Q: The target is UPF0102 protein GXP06_00225, from Alphaproteobacteria: MSRANLGAKRRAEAAGRRGELLAGLILSLKGFTIIARRFKAPGGEIDLVAKRGRLLIFVEVKARASLNDALEAVGYANQRRVSDAASMFLAHHPRLAHCDMRYDIIAVSGWRWRHITSAWLDDD

The starting design is a 67-residue minibinder: LDEKMKKFLKSMLNGNPEISRKAKEIYESFLKEKGAKSIEELSEEDKVDALIELYEVKEEAKEEEEQ

Predicted structure:
């Protein structure tokens, strides 16, 4: 009984990793370089940090069984956590502080995806 | 398969020798497993799966360099 639950957890973790890989591929195809993955800070985390020229983006990946579920997973709390983690990331990378910053979401379901640019603005 | 995906595939197969060797092995093994002679014969899902596997090779190579 508990073995079946462990198997389901492993498949869910593999699907989440695949979703992040697909998001990274999508960004790479758009000319971005991935400069950090799963950056963690005390108040939050960022799934991907990517750069294209002077544009620095902080990306949240939402992977679900359907694309609609992934889009519905965009939450108010994630916005603040990503903003807090982005501030910490920039504190560790002062050379990037001159970049234009943007917060994006990539929704993923299997091999389908939607890239939402400028999902929110950074609150001061 | 759009032009950006074709460019990515070519760059993986013809780039850094260590990476291109791994990429060729994975690409050819993936085509053989699916019974395809080229990426154009794959379903859209299989095309994306193949590109994800190649992308993973590139990212693993970056991680090894940073260690």
């Amino acid at each position: 009984m508990s073995r079946a639950n462990l198997g389901a957890k492993r498949r869910a973790e593999a699907a989440g990793r695949r979703g992040e890989l697909l998001a990274g591929l999508i960004l790479s195809l758009k000319g971005f370089t991935i400069i950090a993955r799963r950056f963690k800070a005390p108040g939050g985390e960022i799934d991907l940090v990517a750069k294209r020229g002077r544009l620095l983006i902080f990306v949240e990946v939402k992977a679900r069984a359907s694309l609609n579920d992934a889009l519905e997973a965009v939450g108010y709390a994630n916005q603040r956590r990503v903003s807090d983690a982005a501030s910490m990331f920039l504190a560790h990378h002062p050379r990037l502080a001159h970049c234009d910053m943007r917060y994006d979401i990539i929704a993923v379901s299997g091999w389908r995806w939607r890239h939402i640019t400028s999902a929110w603005l950074d609150d001061d | 398969l759009d032009e950006k995906m074709k460019k990515f595939l070519k760059s993986m197969l013809n780039g850094n020798p260590e990476i291109s060797r791994k990429a060729k092995e994975i690409y050819e093994s993936f085509l053989k497993e699916k019974g395809a002679k080229s990426i154009e014969e794959l379903s859209e899902e299989d095309k994306v799966d193949a590109l994800i596997e190649l992308y993973e090779v590139k990212e693993e190579a970056k991680e090894e360099e940073e260690q």

How does it sit on the target?

A: Every structure and outcome here is a computed prediction, with no laboratory measurement behind it. The binder lies mainly on its third helix. There, Ile52, Tyr55 and Glu56 gather around the target's Leu21. Ile52 also reaches target Arg18 and Leu22, while Tyr55 covers target Gly24 and Leu25. Binder Asp49 and Glu59 form salt bridges with target Arg18 and Arg37, respectively, and binder Glu44, Glu45 and Val48 meet Trp111 in a target loop. From the binder's first helix, Met5 touches target Leu29, and Phe8 touches target Leu25 and Leu29.

Q: Is the binder variant Ser20Ala+Tyr55Phe predicted to hold onto the target as well as before?

A: No, it is predicted to hold on far less well, with no reliable placement on the target. Binder Ser20, in the second helix, has no lasting target contact, whereas Tyr55 hydrogen-bonds to the backbone of target Gly24. Phenylalanine lacks tyrosine's hydroxyl, which may matter, but this variant cannot separate the two changes.

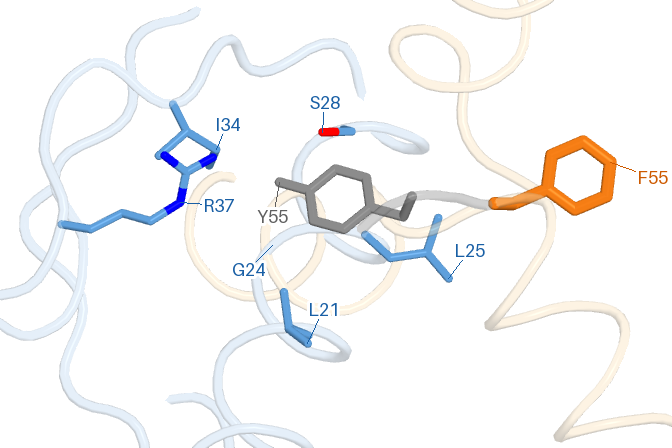
Tyr55Phe is overlaid on the earlier pose, with the old side chain gray, the new one orange, and target residues including Leu21, Gly24 and Leu25 blue. Only one of the repeated predictions is pictured each time, with dashes for its possible hydrogen bonds; the text follows the consensus of the predictions, so the two can differ.

Q: Can you tell me whether Tyr55Gln+Glu63Ile improves or worsens predicted binding?

A: It greatly worsens predicted binding, and no clear pose emerges. Binder Glu63 only grazes target Arg37, so the likelier cause is losing the aromatic ring that covers target Leu21, Gly24 and Leu25.

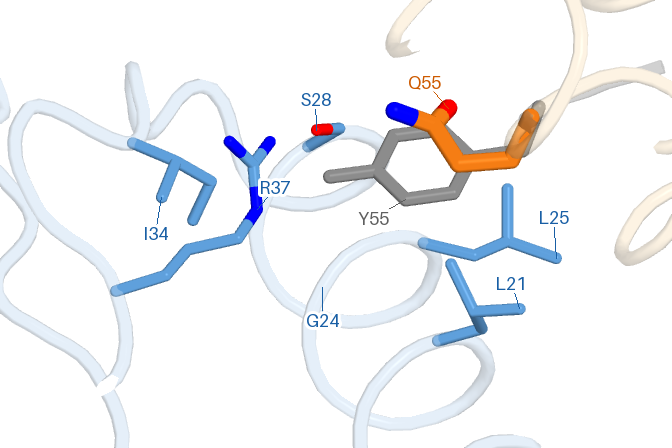
Tyr55Gln is overlaid on the earlier pose beside target Leu21, Gly24 and Leu25.

Q: Would Lys58Arg be expected to bind less well than the running best?

A: No, better binding is predicted, and it becomes the running best. The lysine, in the binder's third helix, has no steady partner, while arginine hydrogen-bonds to target Ser28. Its longer reach and extra donor groups probably make that possible.

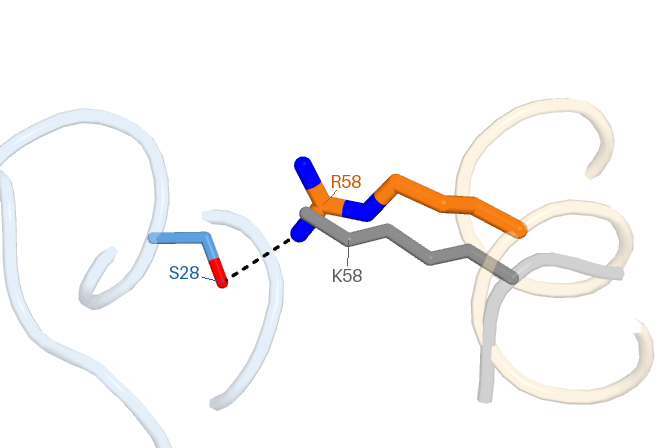
Lys58Arg is shown with target Ser28.

Q: Will Val48Ile+Ile52Thr let the modelled binder engage the target more strongly?

A: Yes, more strongly in the prediction, and both changes carry forward. Binder Ile48 keeps valine's contact with target Trp111 and may cover the ring better. The smaller, polar Thr52 retains target Arg18 and Leu21 but gives up Leu22. Binder Glu63 also gains a salt bridge with target Arg37. Neither change can take the credit alone.

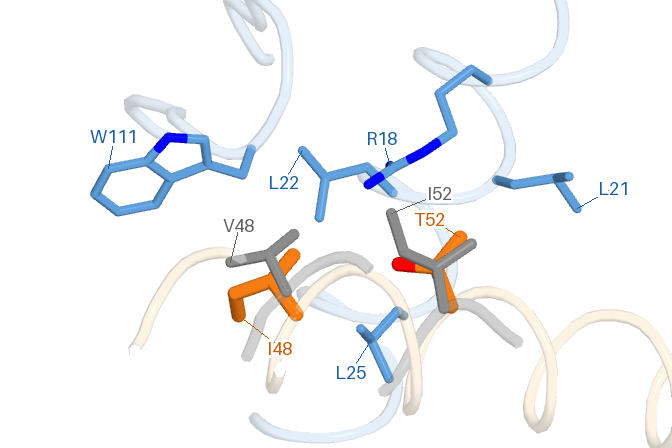
Val48Ile+Ile52Thr is shown with target Arg18, Leu21, Leu22 and Trp111.

Q: Is Leu1Phe+Glu65Ala expected to hold on as well as the running best?

A: Yes, about as well by prediction, so the running best stays. At the binder's N-terminus, phenylalanine keeps leucine's contact with target Leu29 and adds target Trp113, without evident benefit. Binder position 65 has no stable contact either way.

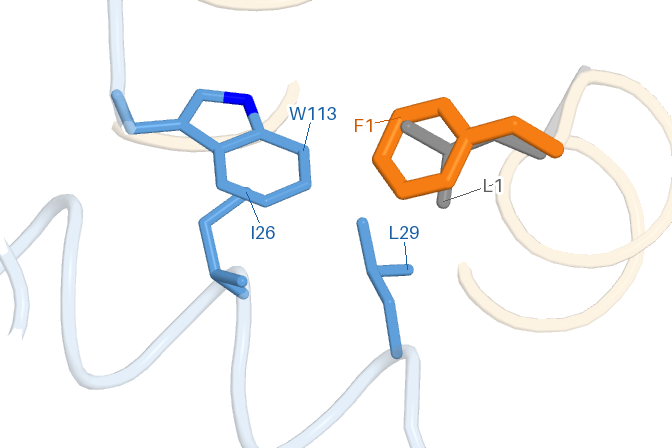
Leu1Phe appears beside target Ile26, Leu29 and Trp113.

Q: Does Leu1Ala improve or worsen computed binding?

A: It worsens predicted binding sharply, leaving the binder without a dependable pose. Alanine removes most of the side chain that rests on target Leu29, although that contact alone does not readily explain so large a drop.

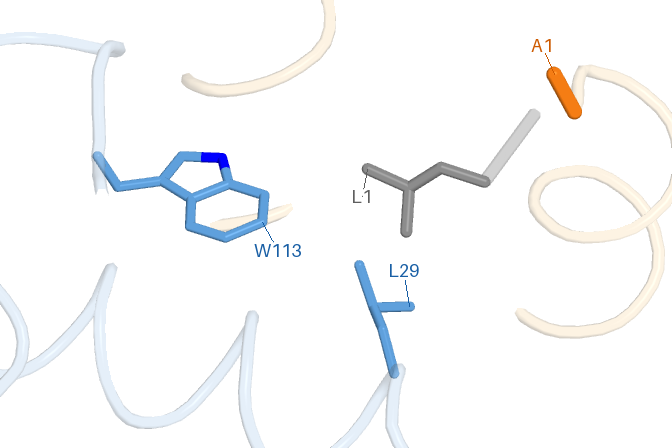
Leu1Ala is overlaid on the earlier pose near target Leu29 and Trp113.

Q: Would Tyr55Trp+Glu63Lys be expected to bind less well?

A: Yes, much weaker binding is expected, with no settled pose. Tryptophan may be too bulky for tyrosine's place over target Gly24, and lysine puts a positive charge where binder Glu63 pairs with target Arg37. Either could be responsible.

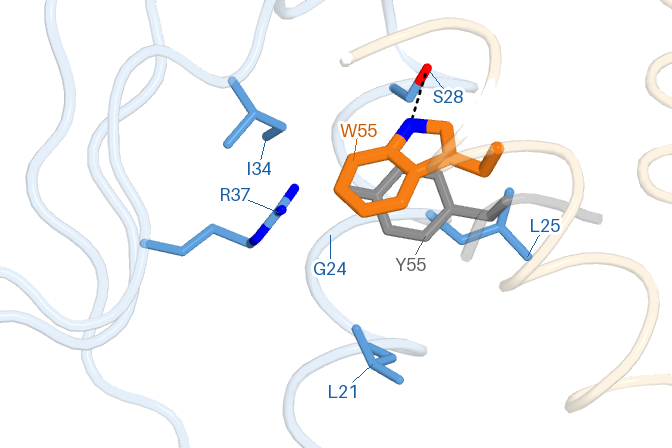
Tyr55Trp is shown with target Leu21, Gly24, Leu25 and Arg37.

Q: Will Glu45Lys+Glu59Thr make the modelled binder engage more strongly?

A: No, about as strongly in the prediction, and neither change is kept. Binder Lys45 still lies against target Trp111, suggesting that this contact does not depend on charge. Binder Thr59 touches target Arg37, but the salt bridges from binder positions 59 and 63 both disappear. Binder Met5 gains a contact with target Leu29, which may partly compensate.

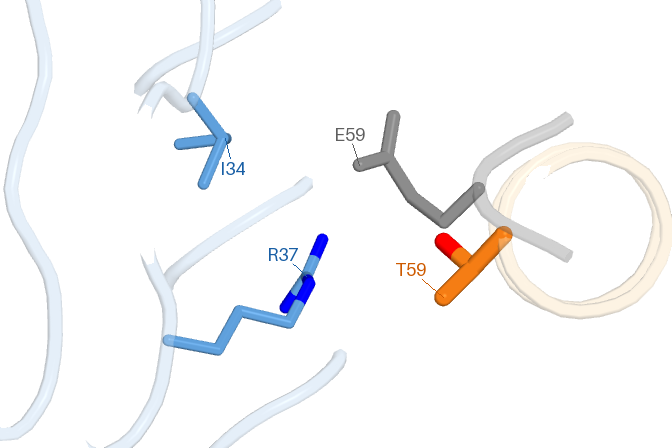
Glu59Thr appears beside target Ile34 and Arg37.

Q: Does the Glu59Asp variant still hold on as well in the prediction?

A: No, its predicted hold is far weaker, and its placement is uncertain. Aspartate keeps the charge that pairs with target Arg37 but is one carbon shorter. A lost salt bridge cannot be the whole explanation, since the threonine variant manages without it. A charge held in an awkward place is one possibility.

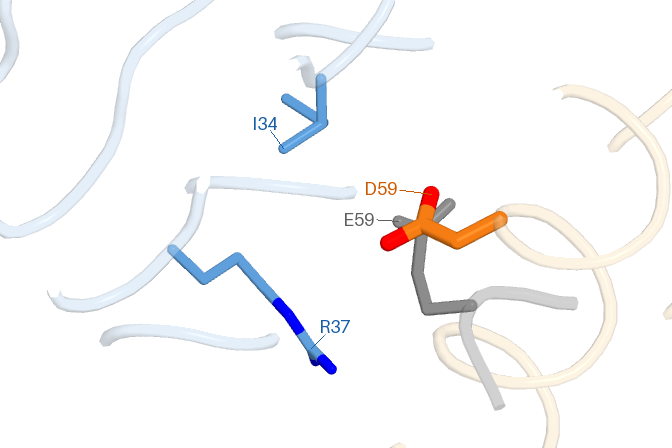
Glu59Asp is shown with target Ile34 and Arg37.

Q: Can you tell me whether Tyr55Phe alone improves or worsens modelled binding?

A: It worsens predicted binding. Phenylalanine keeps the contacts with target Leu21, Gly24 and Leu25 and adds Ser28. The hydroxyl therefore seems useful, though the contacts do not show why: in the running best, binder Tyr55 no longer shows its hydrogen bond to target Gly24.

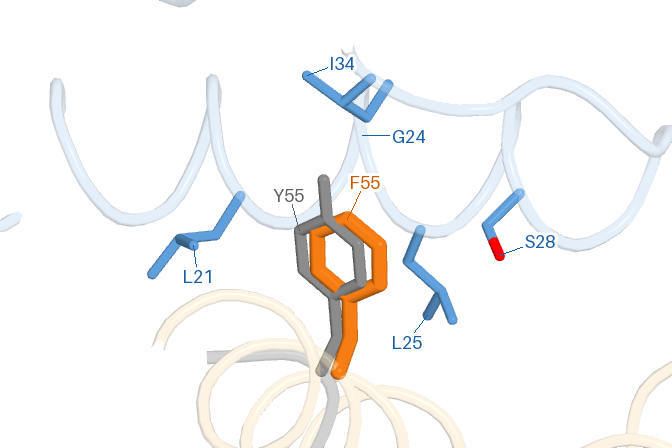
Tyr55Phe appears with target Leu21, Gly24, Leu25 and Ser28.

Q: Would weaker binding be expected from Glu33Asp+Thr52Ser+Tyr55Phe?

A: Yes, far weaker binding is predicted, without a trustworthy pose. Beyond the unfavorable Tyr55Phe, serine removes a methyl group from the side chain lying against target Arg18 and Leu21, which may deepen the loss. Binder Glu33, in the second helix, has no steady target contact, but its change could also contribute.

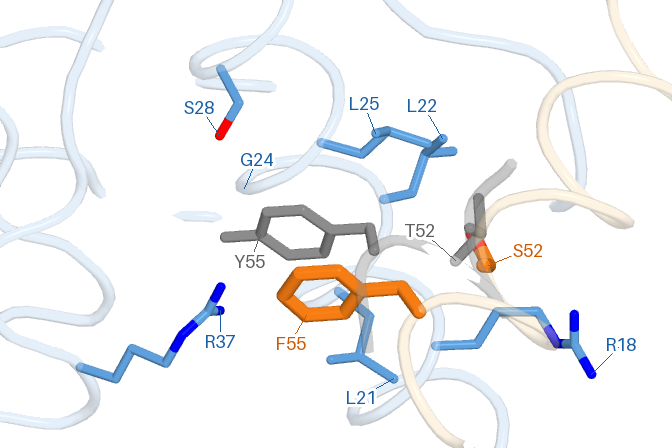
Thr52Ser+Tyr55Phe is shown with target Arg18, Leu21, Gly24 and Leu25.

Q: Will Glu44Lys+Thr52Gly+Tyr55Gln strengthen the predicted engagement?

A: No, the modelled engagement is much weaker, and no convincing pose remains. The changes reverse a charge beside target Trp111, remove a side chain against target Arg18 and Leu21, and take away the ring over target Gly24. Glycine also tends to loosen helices. The separate effects cannot be untangled.

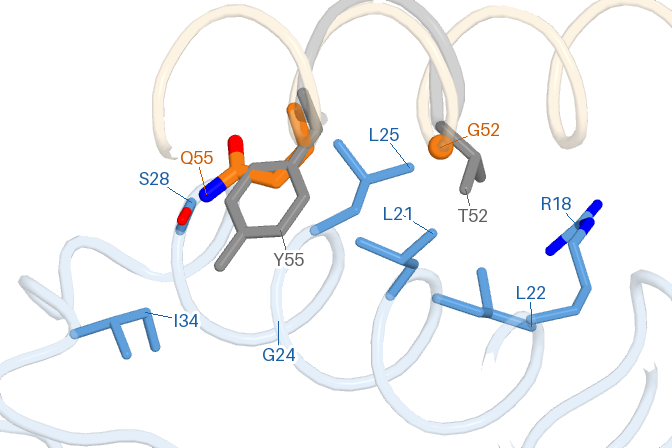
Thr52Gly+Tyr55Gln is overlaid on the earlier pose near target Arg18, Leu21 and Gly24.

Q: Does Thr52His preserve the binder's modelled hold?

A: No, it is predicted to hold on far less well and cannot be placed reliably. Isoleucine and threonine both fit against target Arg18 and Leu21, so histidine's ring probably has an unsuitable size or shape for that space.

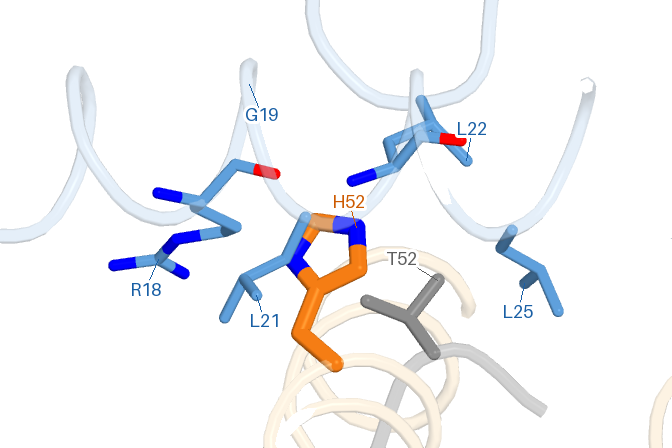
Thr52His appears among target Arg18, Leu21 and Leu22.

Q: Is predicted binding better or worse with Leu51Phe?

A: Far worse, as computed. Both side chains reach target Leu25 from the binder's third helix, but with phenylalanine the binder shifts position. Its Thr52 loses target Leu21, while its Met5 picks up target Leu29. The larger ring plausibly pushes the helix out of its close fit.

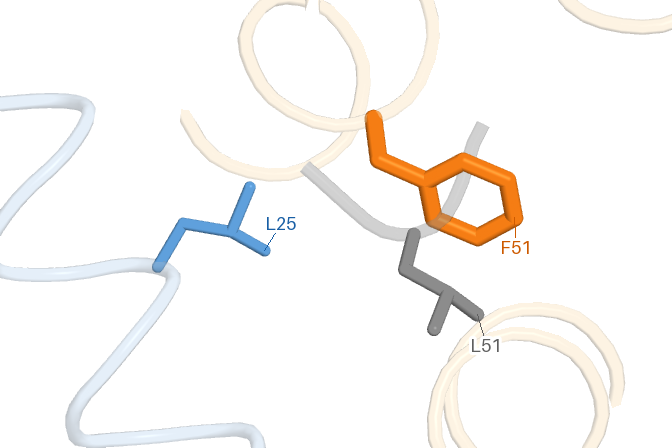
Leu51Phe is shown with target Leu25.

Q: Would Leu1Ala+Glu25Lys+Ala50Val be expected to bind less well than the running best?

A: No, better binding is predicted, and this becomes the running best. Binder position 1 loses its contact with target Leu29, and none of the new side chains touches the target steadily, so the contacts do not explain the gain. Since Leu1Ala alone fares so badly, binder Lys25 in the second helix, Val50 in the third, or both presumably offset it, perhaps by steadying the fold.

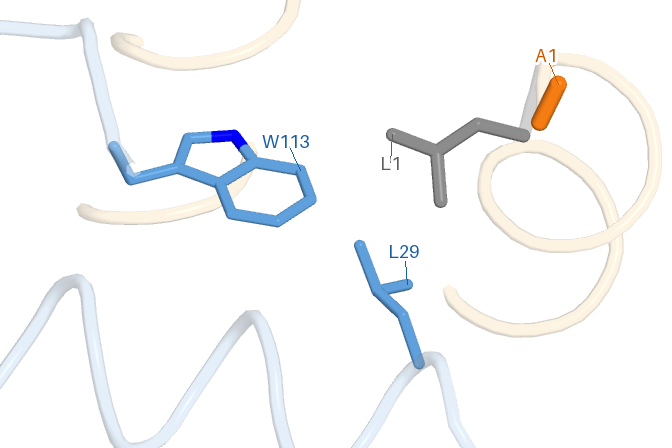
Leu1Ala appears near target Leu29 and Trp113.

Q: Will Phe8Ala let the modelled binder engage more strongly?

A: No, far less strongly by prediction, with no well-defined pose. Binder Phe8 lies against target Leu25 and Leu29. Alanine is probably too small to cover those hydrophobic side chains, leaving the binder's first helix without its anchor.

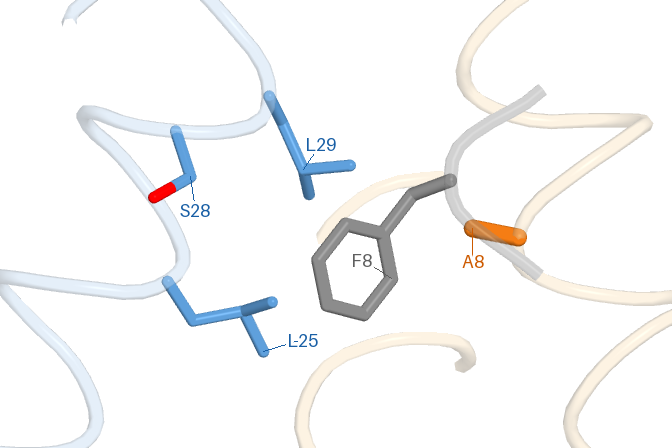
Phe8Ala is shown with target Leu25, Ser28 and Leu29.

Q: Is Glu45Leu+Arg58Glu expected to hold on as well as before?

A: No, the predicted hold is much weaker and the pose unresolved. Leucine replaces a glutamate lying against target Trp111, while Arg58Glu reverses a charge and removes the hydrogen-bond donor facing target Ser28. The earlier benefit of Lys58Arg points toward the second change, without isolating it.

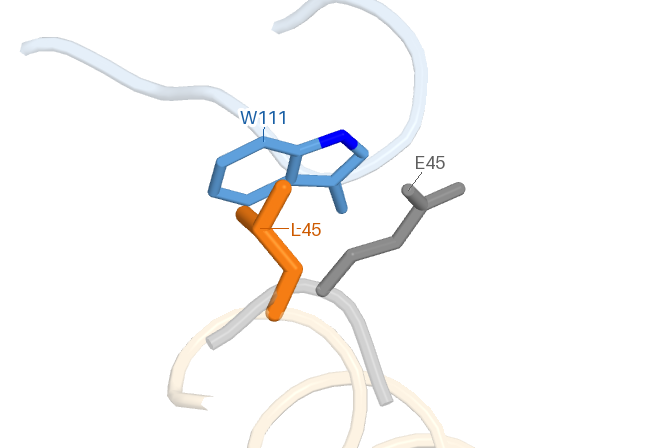
Glu45Leu is overlaid on the earlier pose beside target Trp111.

Q: Can you tell me whether Glu45Met+Arg58His+Glu59Trp improves or worsens computed binding?

A: It worsens predicted binding greatly, and no firm placement emerges. Methionine alters a side chain beside target Trp111, histidine may fall short of target Ser28, and bulky tryptophan cannot form a salt bridge with target Arg37. Any of these could contribute.

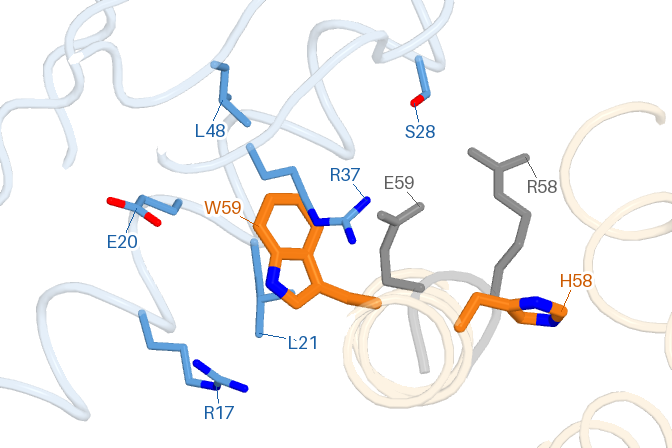
Arg58His+Glu59Trp is shown with target Arg17, Leu21, Ser28 and Arg37.

Q: Which design is best overall?

A: The one carrying Leu1Ala+Glu25Lys+Val48Ile+Ala50Val+Ile52Thr+Lys58Arg, which has a confidently modelled interface and is predicted to bind far better than the start: ADEKMKKFLKSMLNGNPEISRKAKKIYESFLKEKGAKSIEELSEEDKIDVLTELYEVREEAKEEEEQ

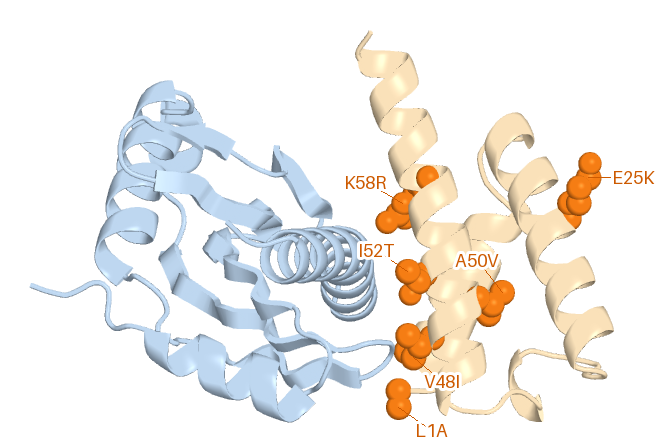
The final complex has the target in pale blue and the binder in pale orange, with side chains that differ from the start as orange spheres.

Q: What does this target want from a binder?

A: The predictions favor closely fitted hydrophobic cover for the target helix bearing Leu21, Gly24, Leu25 and Leu29. On the binder, that means a large side chain like Phe8, leucine rather than phenylalanine at 51, and tyrosine at 55. Position 52 suits a compact, branched residue, and in the final design its threonine also hydrogen-bonds to target Arg18.

Around that center, they favor polar partners. Binder Arg58 bonds to target Ser28, Asp49 pairs with target Arg18, Glu56 with target Arg17, and Glu59 and Glu63 with target Arg37, although one variant loses those last bridges at no clear cost. Binder Glu44, Glu45 and Ile48 cover target Trp111.

The predictions argue against shrinking binder Phe8, enlarging Leu51, replacing Tyr55, or putting histidine at 52 or aspartate at 59. Combinations that shrink binder Thr52 or replace Arg58 also fare badly, and trimming Leu1 to alanine is favored only alongside Glu25Lys+Ala50Val.